# Fitting a minibinder to a DUF1844 protein

A phenylalanine projects from a helix of the target, a DUF1844 domain-containing protein from Acidobacteriota, offering a broad aromatic surface to a 72-residue minibinder. Every structure and binding effect described here comes from computation, not experiment.

Target sequence: MFDRQQAESAGPTPASTATSESPSNSASRAGSAEAPTFIGFVAGLVHSAATYLGLAPNPASGKTEVDLKAAQQMIEILSMLERKTKGNLTPEEERFLQNSLTDLRLTYVRVATSQR

Starting binder: SKKEALLAKFKSNFKFYKYLIKRIKDDESRKLLKKGLRENYRNYLAILRSEGFEDAIEEIEEEYEEVMAAAS

Co-folded model of the target and the binder:
Amino acid sequence: MFDRQQAESAGPTPASTATSESPSNSASRAGSAEAPTFIGFVAGLVHSAATYLGLAPNPASGKTEVDLKAAQQMIEILSMLERKTKGNLTPEEERFLQNSLTDLRLTYVRVATSQR
Amino acid sequence: SKKEALLAKFKSNFKFYKYLIKRIKDDESRKLLKKGLRENYRNYLAILRSEGFEDAIEEIEEEYEEVMAAAS
Repeated sequence: MFDRQQAESAGPTPASTATSESPSNSASRAGSAEAPTFIGFVAGLVHSAATYLGLAPNPASGKTEVDLKAAQQMIEILSMLERKTKGNLTPEEERFLQNSLTDLRLTYVRVATSQR
Repeated sequence: SKKEALLAKFKSNFKFYKYLIKRIKDDESRKLLKKGLRENYRNYLAILRSEGFEDAIEEIEEEYEEVMAAAS
């Protein structure tokens, strides 16, 4: 179990990090995220941001709603992590964080302009 | 079990917040982290209530308070 974390690998299916992490922000990762990892933490923030952008139902309310302020807050945390961790991430971690931020920022603009 | 999996994920998230808050020194970044932590905490409580796992709320509340104490 602990063996997978960092890189996360122990449970039967934190199978591929990308696959098992997609729906994980609802706080129900594929049932085996016992040890914290950077990718796991970032994936949680990404899912929260996606939820606030209306891409998934809010697990607390069951409703799909847009909250641009909350989405921006999650994106700001991720941006801060990118700055603080520069030069200190594995290639996999760096790629995941950078791609996630690019996607979230583009989605934020798309959603914000459609809210007019 | 579903309850145990949720609690493990929530606690893992809180532990990582604690790690970050202890290492990051600037006020703006620490303020952002505390806001994110509080948002997660509120969501976790709502999830526990909606699932009927209200007996787990005190355990999550204790973990949250521990992280907030480390943040001060």

That phenylalanine is target F41, initially surrounded by N13, F16, Y17 and L20 of the binder's first helix. The binder's loop meets target K84, and its second helix runs from target M80 past Y52 to the target loop bearing P59 and A60. Each variant is made from the working design, the best so far, and replaces it only if predicted to bind better.

## Variant 1: F16I

The predicted verdict on F16I is greatly reduced binding. In the first helix, binder F16 lies against target P36, T37, F38 and F41. With isoleucine there, the binder cannot be placed reliably. The smaller, branched side chain may cover too little of this patch to anchor the starting design.

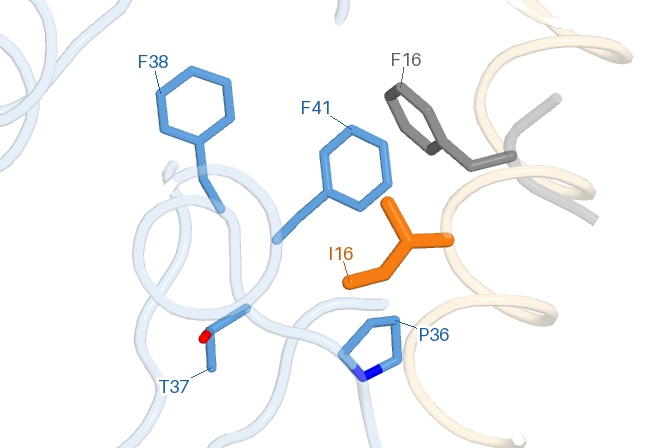
The F16I site, with the old side chain in gray, the new one in orange, and target P36, T37, F38 and F41 in blue. Only one of the repeated predictions is pictured each time, with dashes for its possible hydrogen bonds; the discussion ignores those that don't recur across predictions.

## Variant 2: K9M

The sequence containing K9M is predicted to bind the target more loosely. Binder K9, in the first helix, only grazes target A33. Methionine removes the positive charge and finds no lasting partner, and the binder shifts.

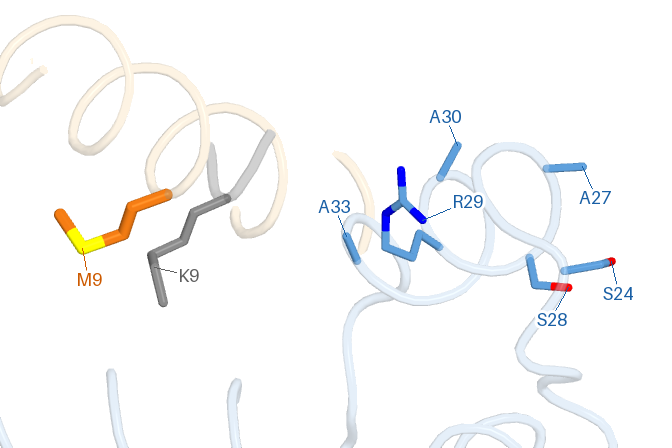
The K9M site, with target S24, A27, S28, R29, A30 and A33.

## Variant 3: K9L

The K9L change seems to hurt predicted binding. Leucine also loses the faint contact with target A33 without forming a steady one, and the binder again moves. Together, the two variants suggest that a hydrophobic side chain has nothing to bury itself against here.

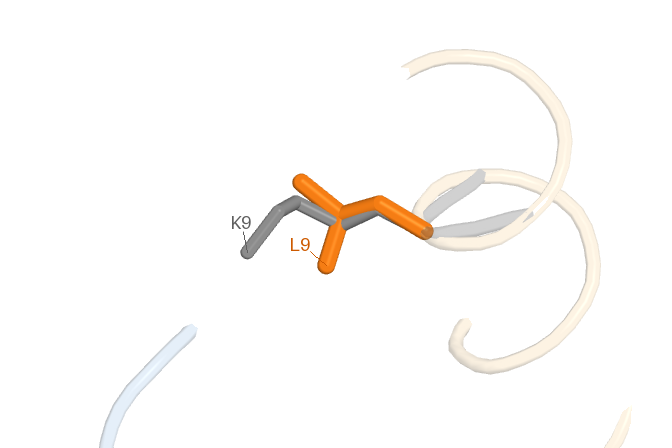
The K9L site, with the old binder superimposed on the new pose and no target residue near enough to draw.

## Variant 4: L33K

With L33K, the binder is predicted to rank far below the working design. Binder L33, in the second helix, rests on target M80. The lysine version docks differently, hydrogen bonding to target N99 and forming a salt bridge with target D103. A charge is probably unwelcome against the nonpolar methionine, and the new polar contacts do not appear to compensate.

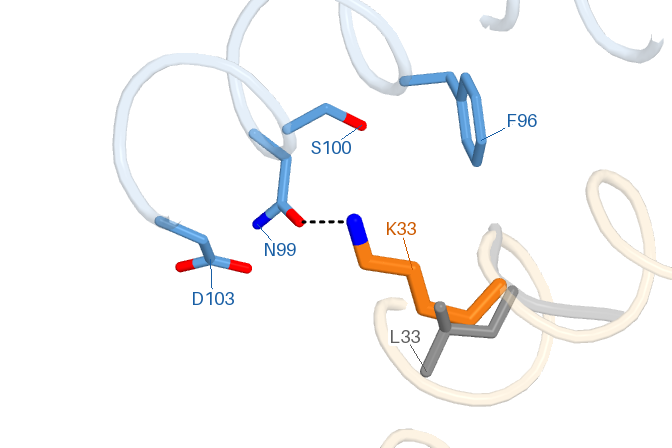
The L33K site, with the old binder superimposed on the new pose beside target F96, N99, S100 and D103.

## Variant 5: S29A

If the binder carries S29A, it is expected to bind less strongly. Near the start of the second helix, serine and alanine both touch target M80. However, the binder shifts: its N13 leaves target F41 and its I24 leaves target K84, although its D26 gains packing against that lysine. The serine hydroxyl may help set the local geometry.

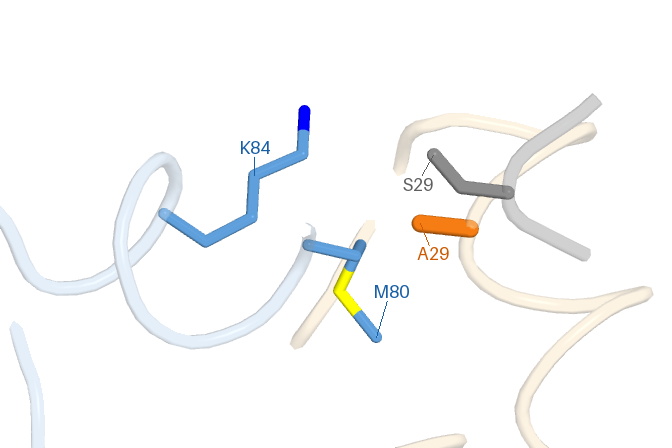
The S29A site, with target M80 and K84.

## Variant 6: K35I

Once K35I is made, the modelled interaction is strengthened. Binder K35, in the second helix, hardly reaches target Q73, whereas isoleucine settles against it. As the binder adjusts, its L32 gains target I77 and its I24 loses target M80. A compact nonpolar side chain plausibly fits this target helix better than a flexible, charged one. K35I enters the working design.

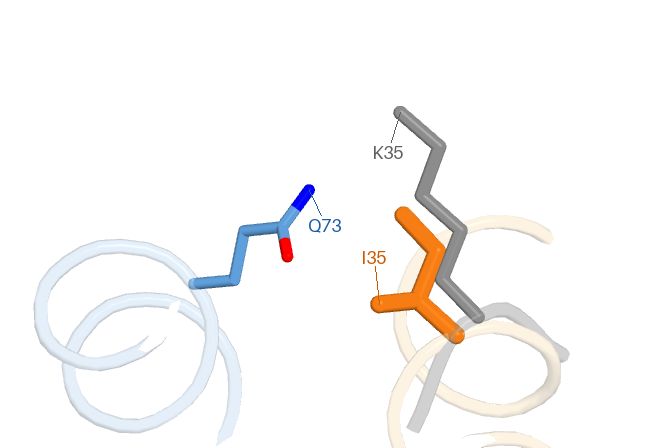
The K35I site, with target Q73.

## Variant 7: D26A

The computed verdict on D26A is sharply reduced binding. In the binder's loop, D26 forms a salt bridge with target K84. Alanine, short and uncharged, scarcely meets the lysine, and the binder moves. The charge pair likely fastens this end of the interface.

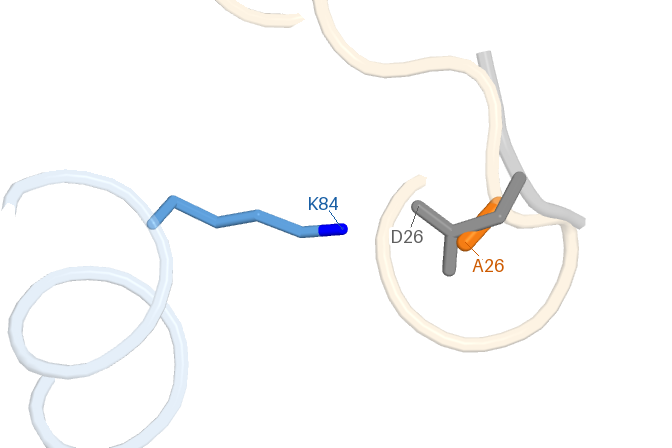
The D26A site, with target K84.

## Variant 8: F16I

The sequence containing F16I, now alongside K35I, is predicted to bind more tightly. Binder F16 contacts target P36, F38 and F41, while isoleucine keeps only F41. Elsewhere, binder N43 gains a hydrogen bond to target S48, and binder A46 reaches target P59.

The same mutation fares badly in the starting design. Perhaps, once I35 steadies the second helix, a smaller residue at position 16 lets that helix seat more fully. A mutation's value can therefore depend on its background. The working design becomes F16I/K35I.

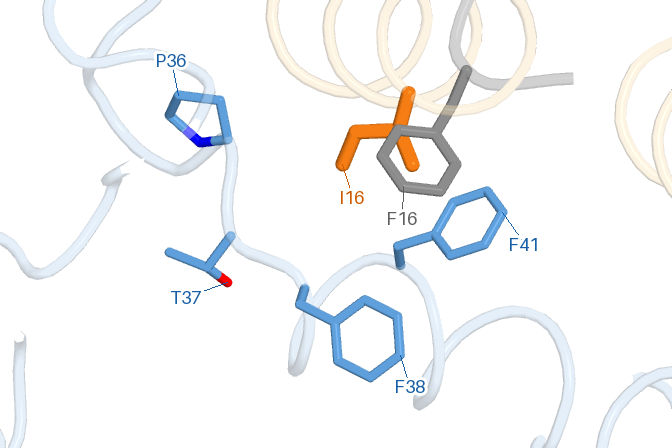
The F16I site, with target P36, T37, F38 and F41.

## Variant 9: A46V

The A46V change seems to do essentially nothing to predicted binding. Late in the second helix, alanine and valine both lie against target P59 and A60. This loop apparently accommodates the extra bulk without rewarding it, and the working design keeps alanine.

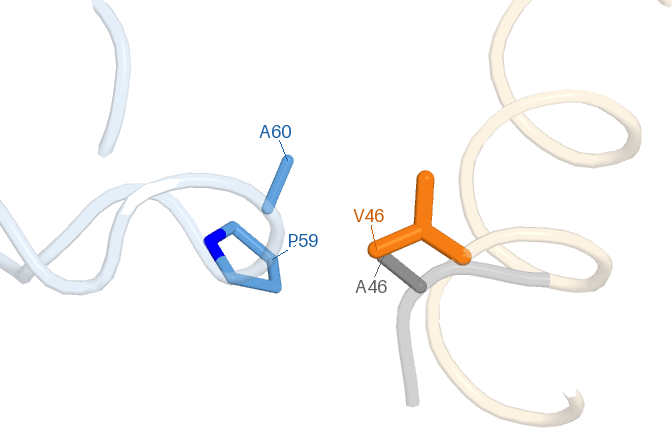
The A46V site, with target P59 and A60.

## Variant 10: N43M

With N43M, the binder is expected to rank below the working design. Binder N43, in the second helix, hydrogen bonds to target S48 and touches target P59. Methionine instead spreads across target S48, T51 and Y52. All bear hydroxyl groups, so an amide may suit them better than a nonpolar chain.

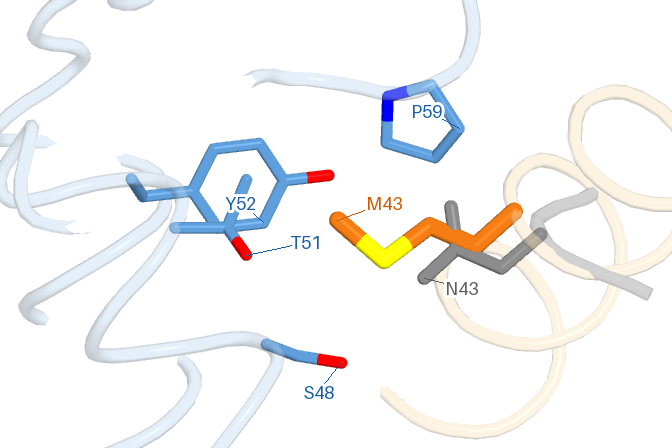
The N43M site, with target S48, T51, Y52 and P59.

## Variant 11: Y17H

Given Y17H, the binder is predicted to bind much less strongly. Both rings contact target F41 from the first helix, but the binder shifts with histidine. Its smaller, more polar ring may be a poorer partner for phenylalanine, though the contacts alone do not explain so large a loss.

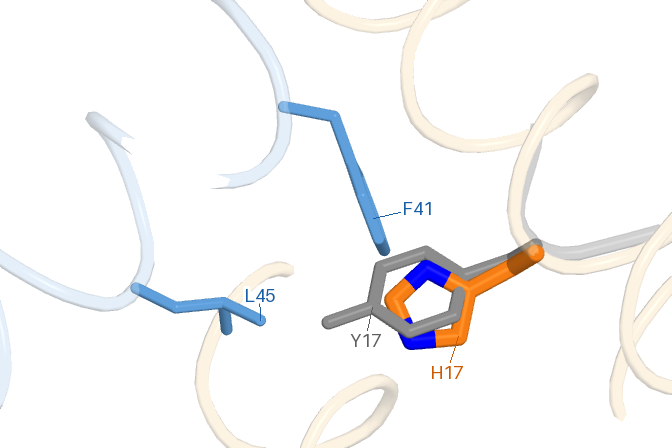
The Y17H site, with target F41 and L45.

## Variant 12: L32H

Once L32H is made, the modelled interaction is severely undermined. Binder L32, in the second helix, nestles among target E76, I77 and M80. With histidine, no dependable arrangement of the complex emerges. A flat, polar ring probably matches this largely nonpolar contact in neither shape nor chemistry.

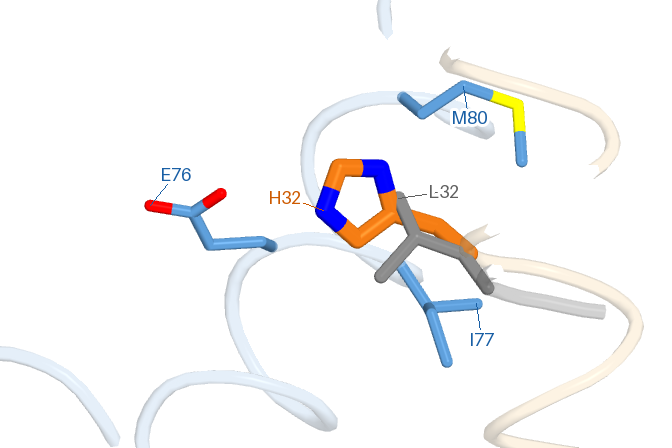
The L32H site, with target E76, I77 and M80.

## Variant 13: E39R

For E39R, the predicted verdict is reduced binding. Binder E39, midway along the second helix, hydrogen bonds to target Y52 and lies against both Y52 and M74. Arginine still touches the tyrosine, but contacts target A70 and bonds to target Q73 instead. Binder L32 also loses target M80, and binder N43 loses its bond to target S48. The longer, oppositely charged side chain seems to disturb the fit along the helix.

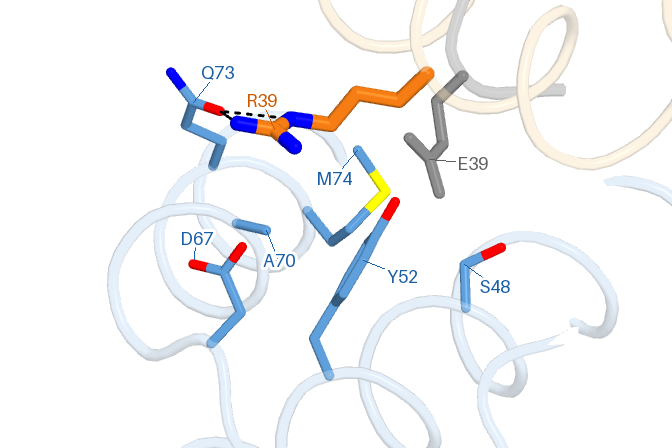
The E39R site, with target Y52, A70, Q73 and M74 among the residues drawn.

## Variant 14: I24V

The sequence containing I24V binds far more loosely in the prediction. In the binder's loop, I24 presses against target K84. Valine, one carbon smaller, only brushes it, and binder L32 loses target M80. Isoleucine's reach may be needed to meet the nonpolar stem of the lysine.

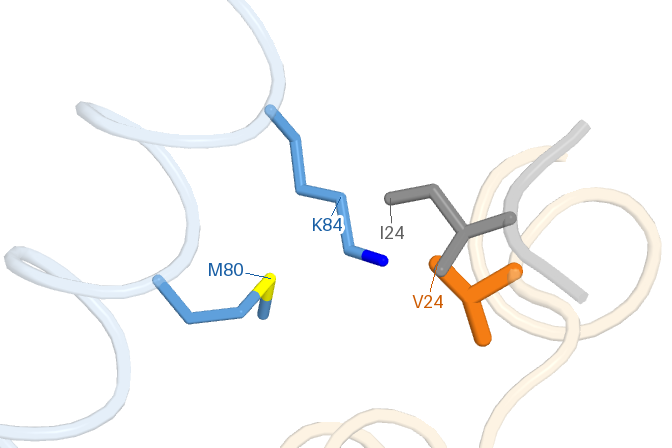
The I24V site, with target M80 and K84.

## Variant 15: N40R

The N40R change appears to hurt computed binding. Binder N40, in the second helix, makes marginal contact with target L45. Arginine hydrogen bonds to target S48, as does binder E39 in the shifted complex, while binder N43 loses its own bond to that serine. The new bonds may come at the cost of a better arrangement.

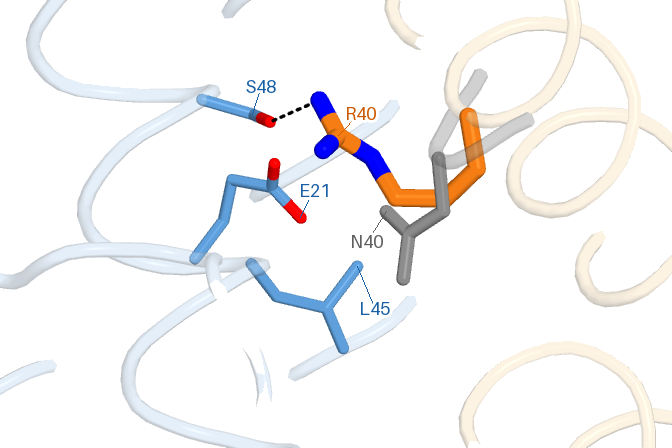
The N40R site, with target E21, L45 and S48.

## Variant 16: S29I

With S29I, the binder's predicted rank falls far below that of the working design. Binder S29 fits against target M80, but isoleucine leaves the binder without a convincing placement. Crowding is a plausible cause. Since alanine also loses ground, this position seems to prefer a residue both small and polar.

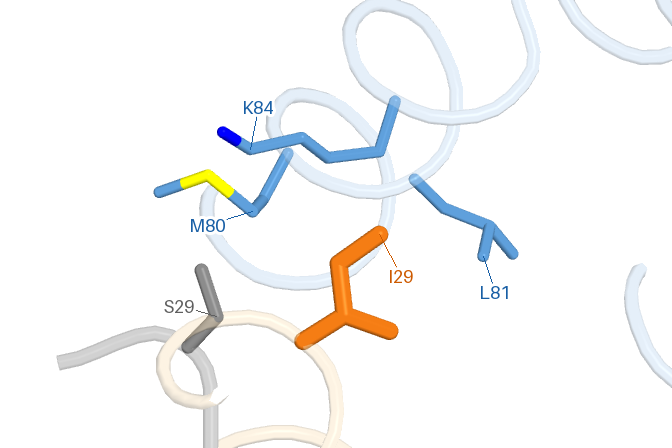
The S29I site, with target M80, L81 and K84.

## Variant 17: K15W

If the binder carries K15W, it is expected to bind much less strongly. Neither lysine nor tryptophan holds a consistent target contact from this first-helix position. Binder N43 loses its hydrogen bond to target S48, but the local contacts do not explain why.

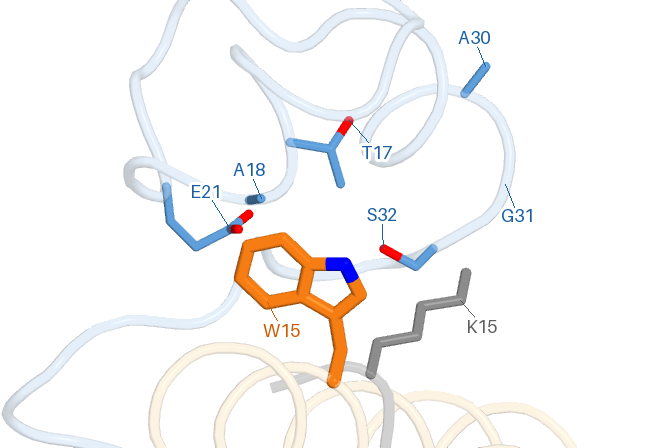
The K15W site, with target T17, A18, E21, A30, G31 and S32.

## Variant 18: N13D

Once N13D is made, the predicted interaction is strengthened. Aspartate resembles asparagine in shape and keeps the first helix's contact with target F41. In addition, binder K9 gains a hydrogen bond to the backbone of target G40. The new negative charge, one helical turn from that lysine, may help orient it. N13D is carried forward.

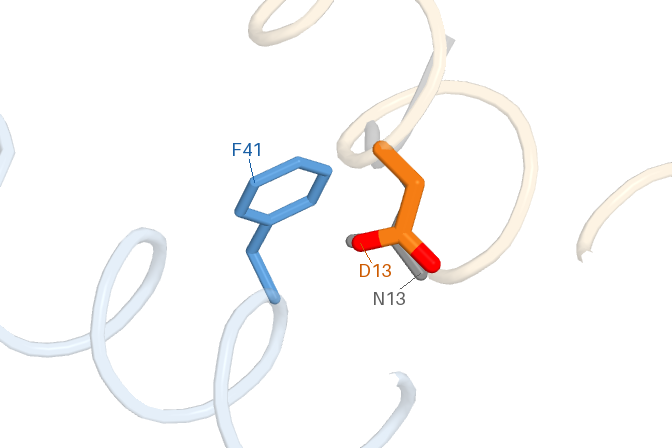
The N13D site, with target F41.

## The resulting design: N13D/F16I/K35I

The best design overall is N13D/F16I/K35I. It is predicted to bind far better than the starting binder, and its interface is modelled with confidence.

Final binder: SKKEALLAKFKSDFKIYKYLIKRIKDDESRKLLKIGLRENYRNYLAILRSEGFEDAIEEIEEEYEEVMAAAS

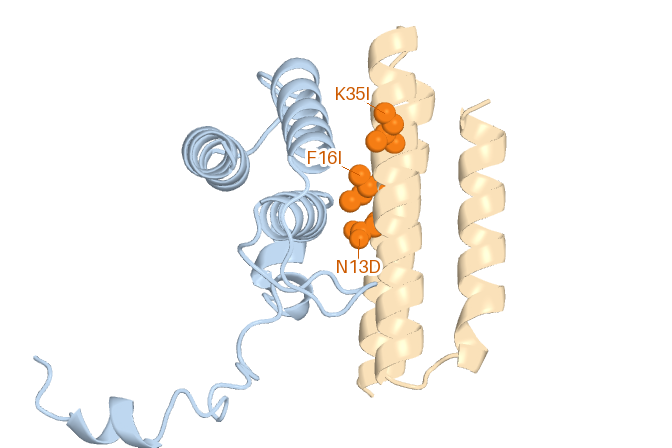
The whole final complex, with the target in pale blue, the binder in pale orange and the N13D/F16I/K35I side chains as orange spheres.

## What this target wants from a binder

Around target F41, the predictions favor a cluster of binder D13, I16, Y17 and L20, with binder K9 reaching the neighboring backbone. Tyrosine is much preferred to histidine at position 17, and isoleucine outperforms phenylalanine at 16 only in the background containing I35.

Along the target helix from Q73 to M80, they favor aliphatic side chains at binder positions 32, 33 and 35, with a small, polar serine at 29. Target K84 is best met by both binder I24 for packing and binder D26 for a salt bridge. Toward the other end, binder E39 and N43 supply hydrogen bonds to target Y52 and S48, while binder position 46 accepts alanine or valine.

The predictions argue against histidine at binder position 32, lysine at 33, bulk at 29, and trimming the side chains at 24 or 26. They also disfavor arginine at 39 or 40, methionine at 43, and hydrophobic replacements at 9 or 15, where the new side chains find no steady partner on the target.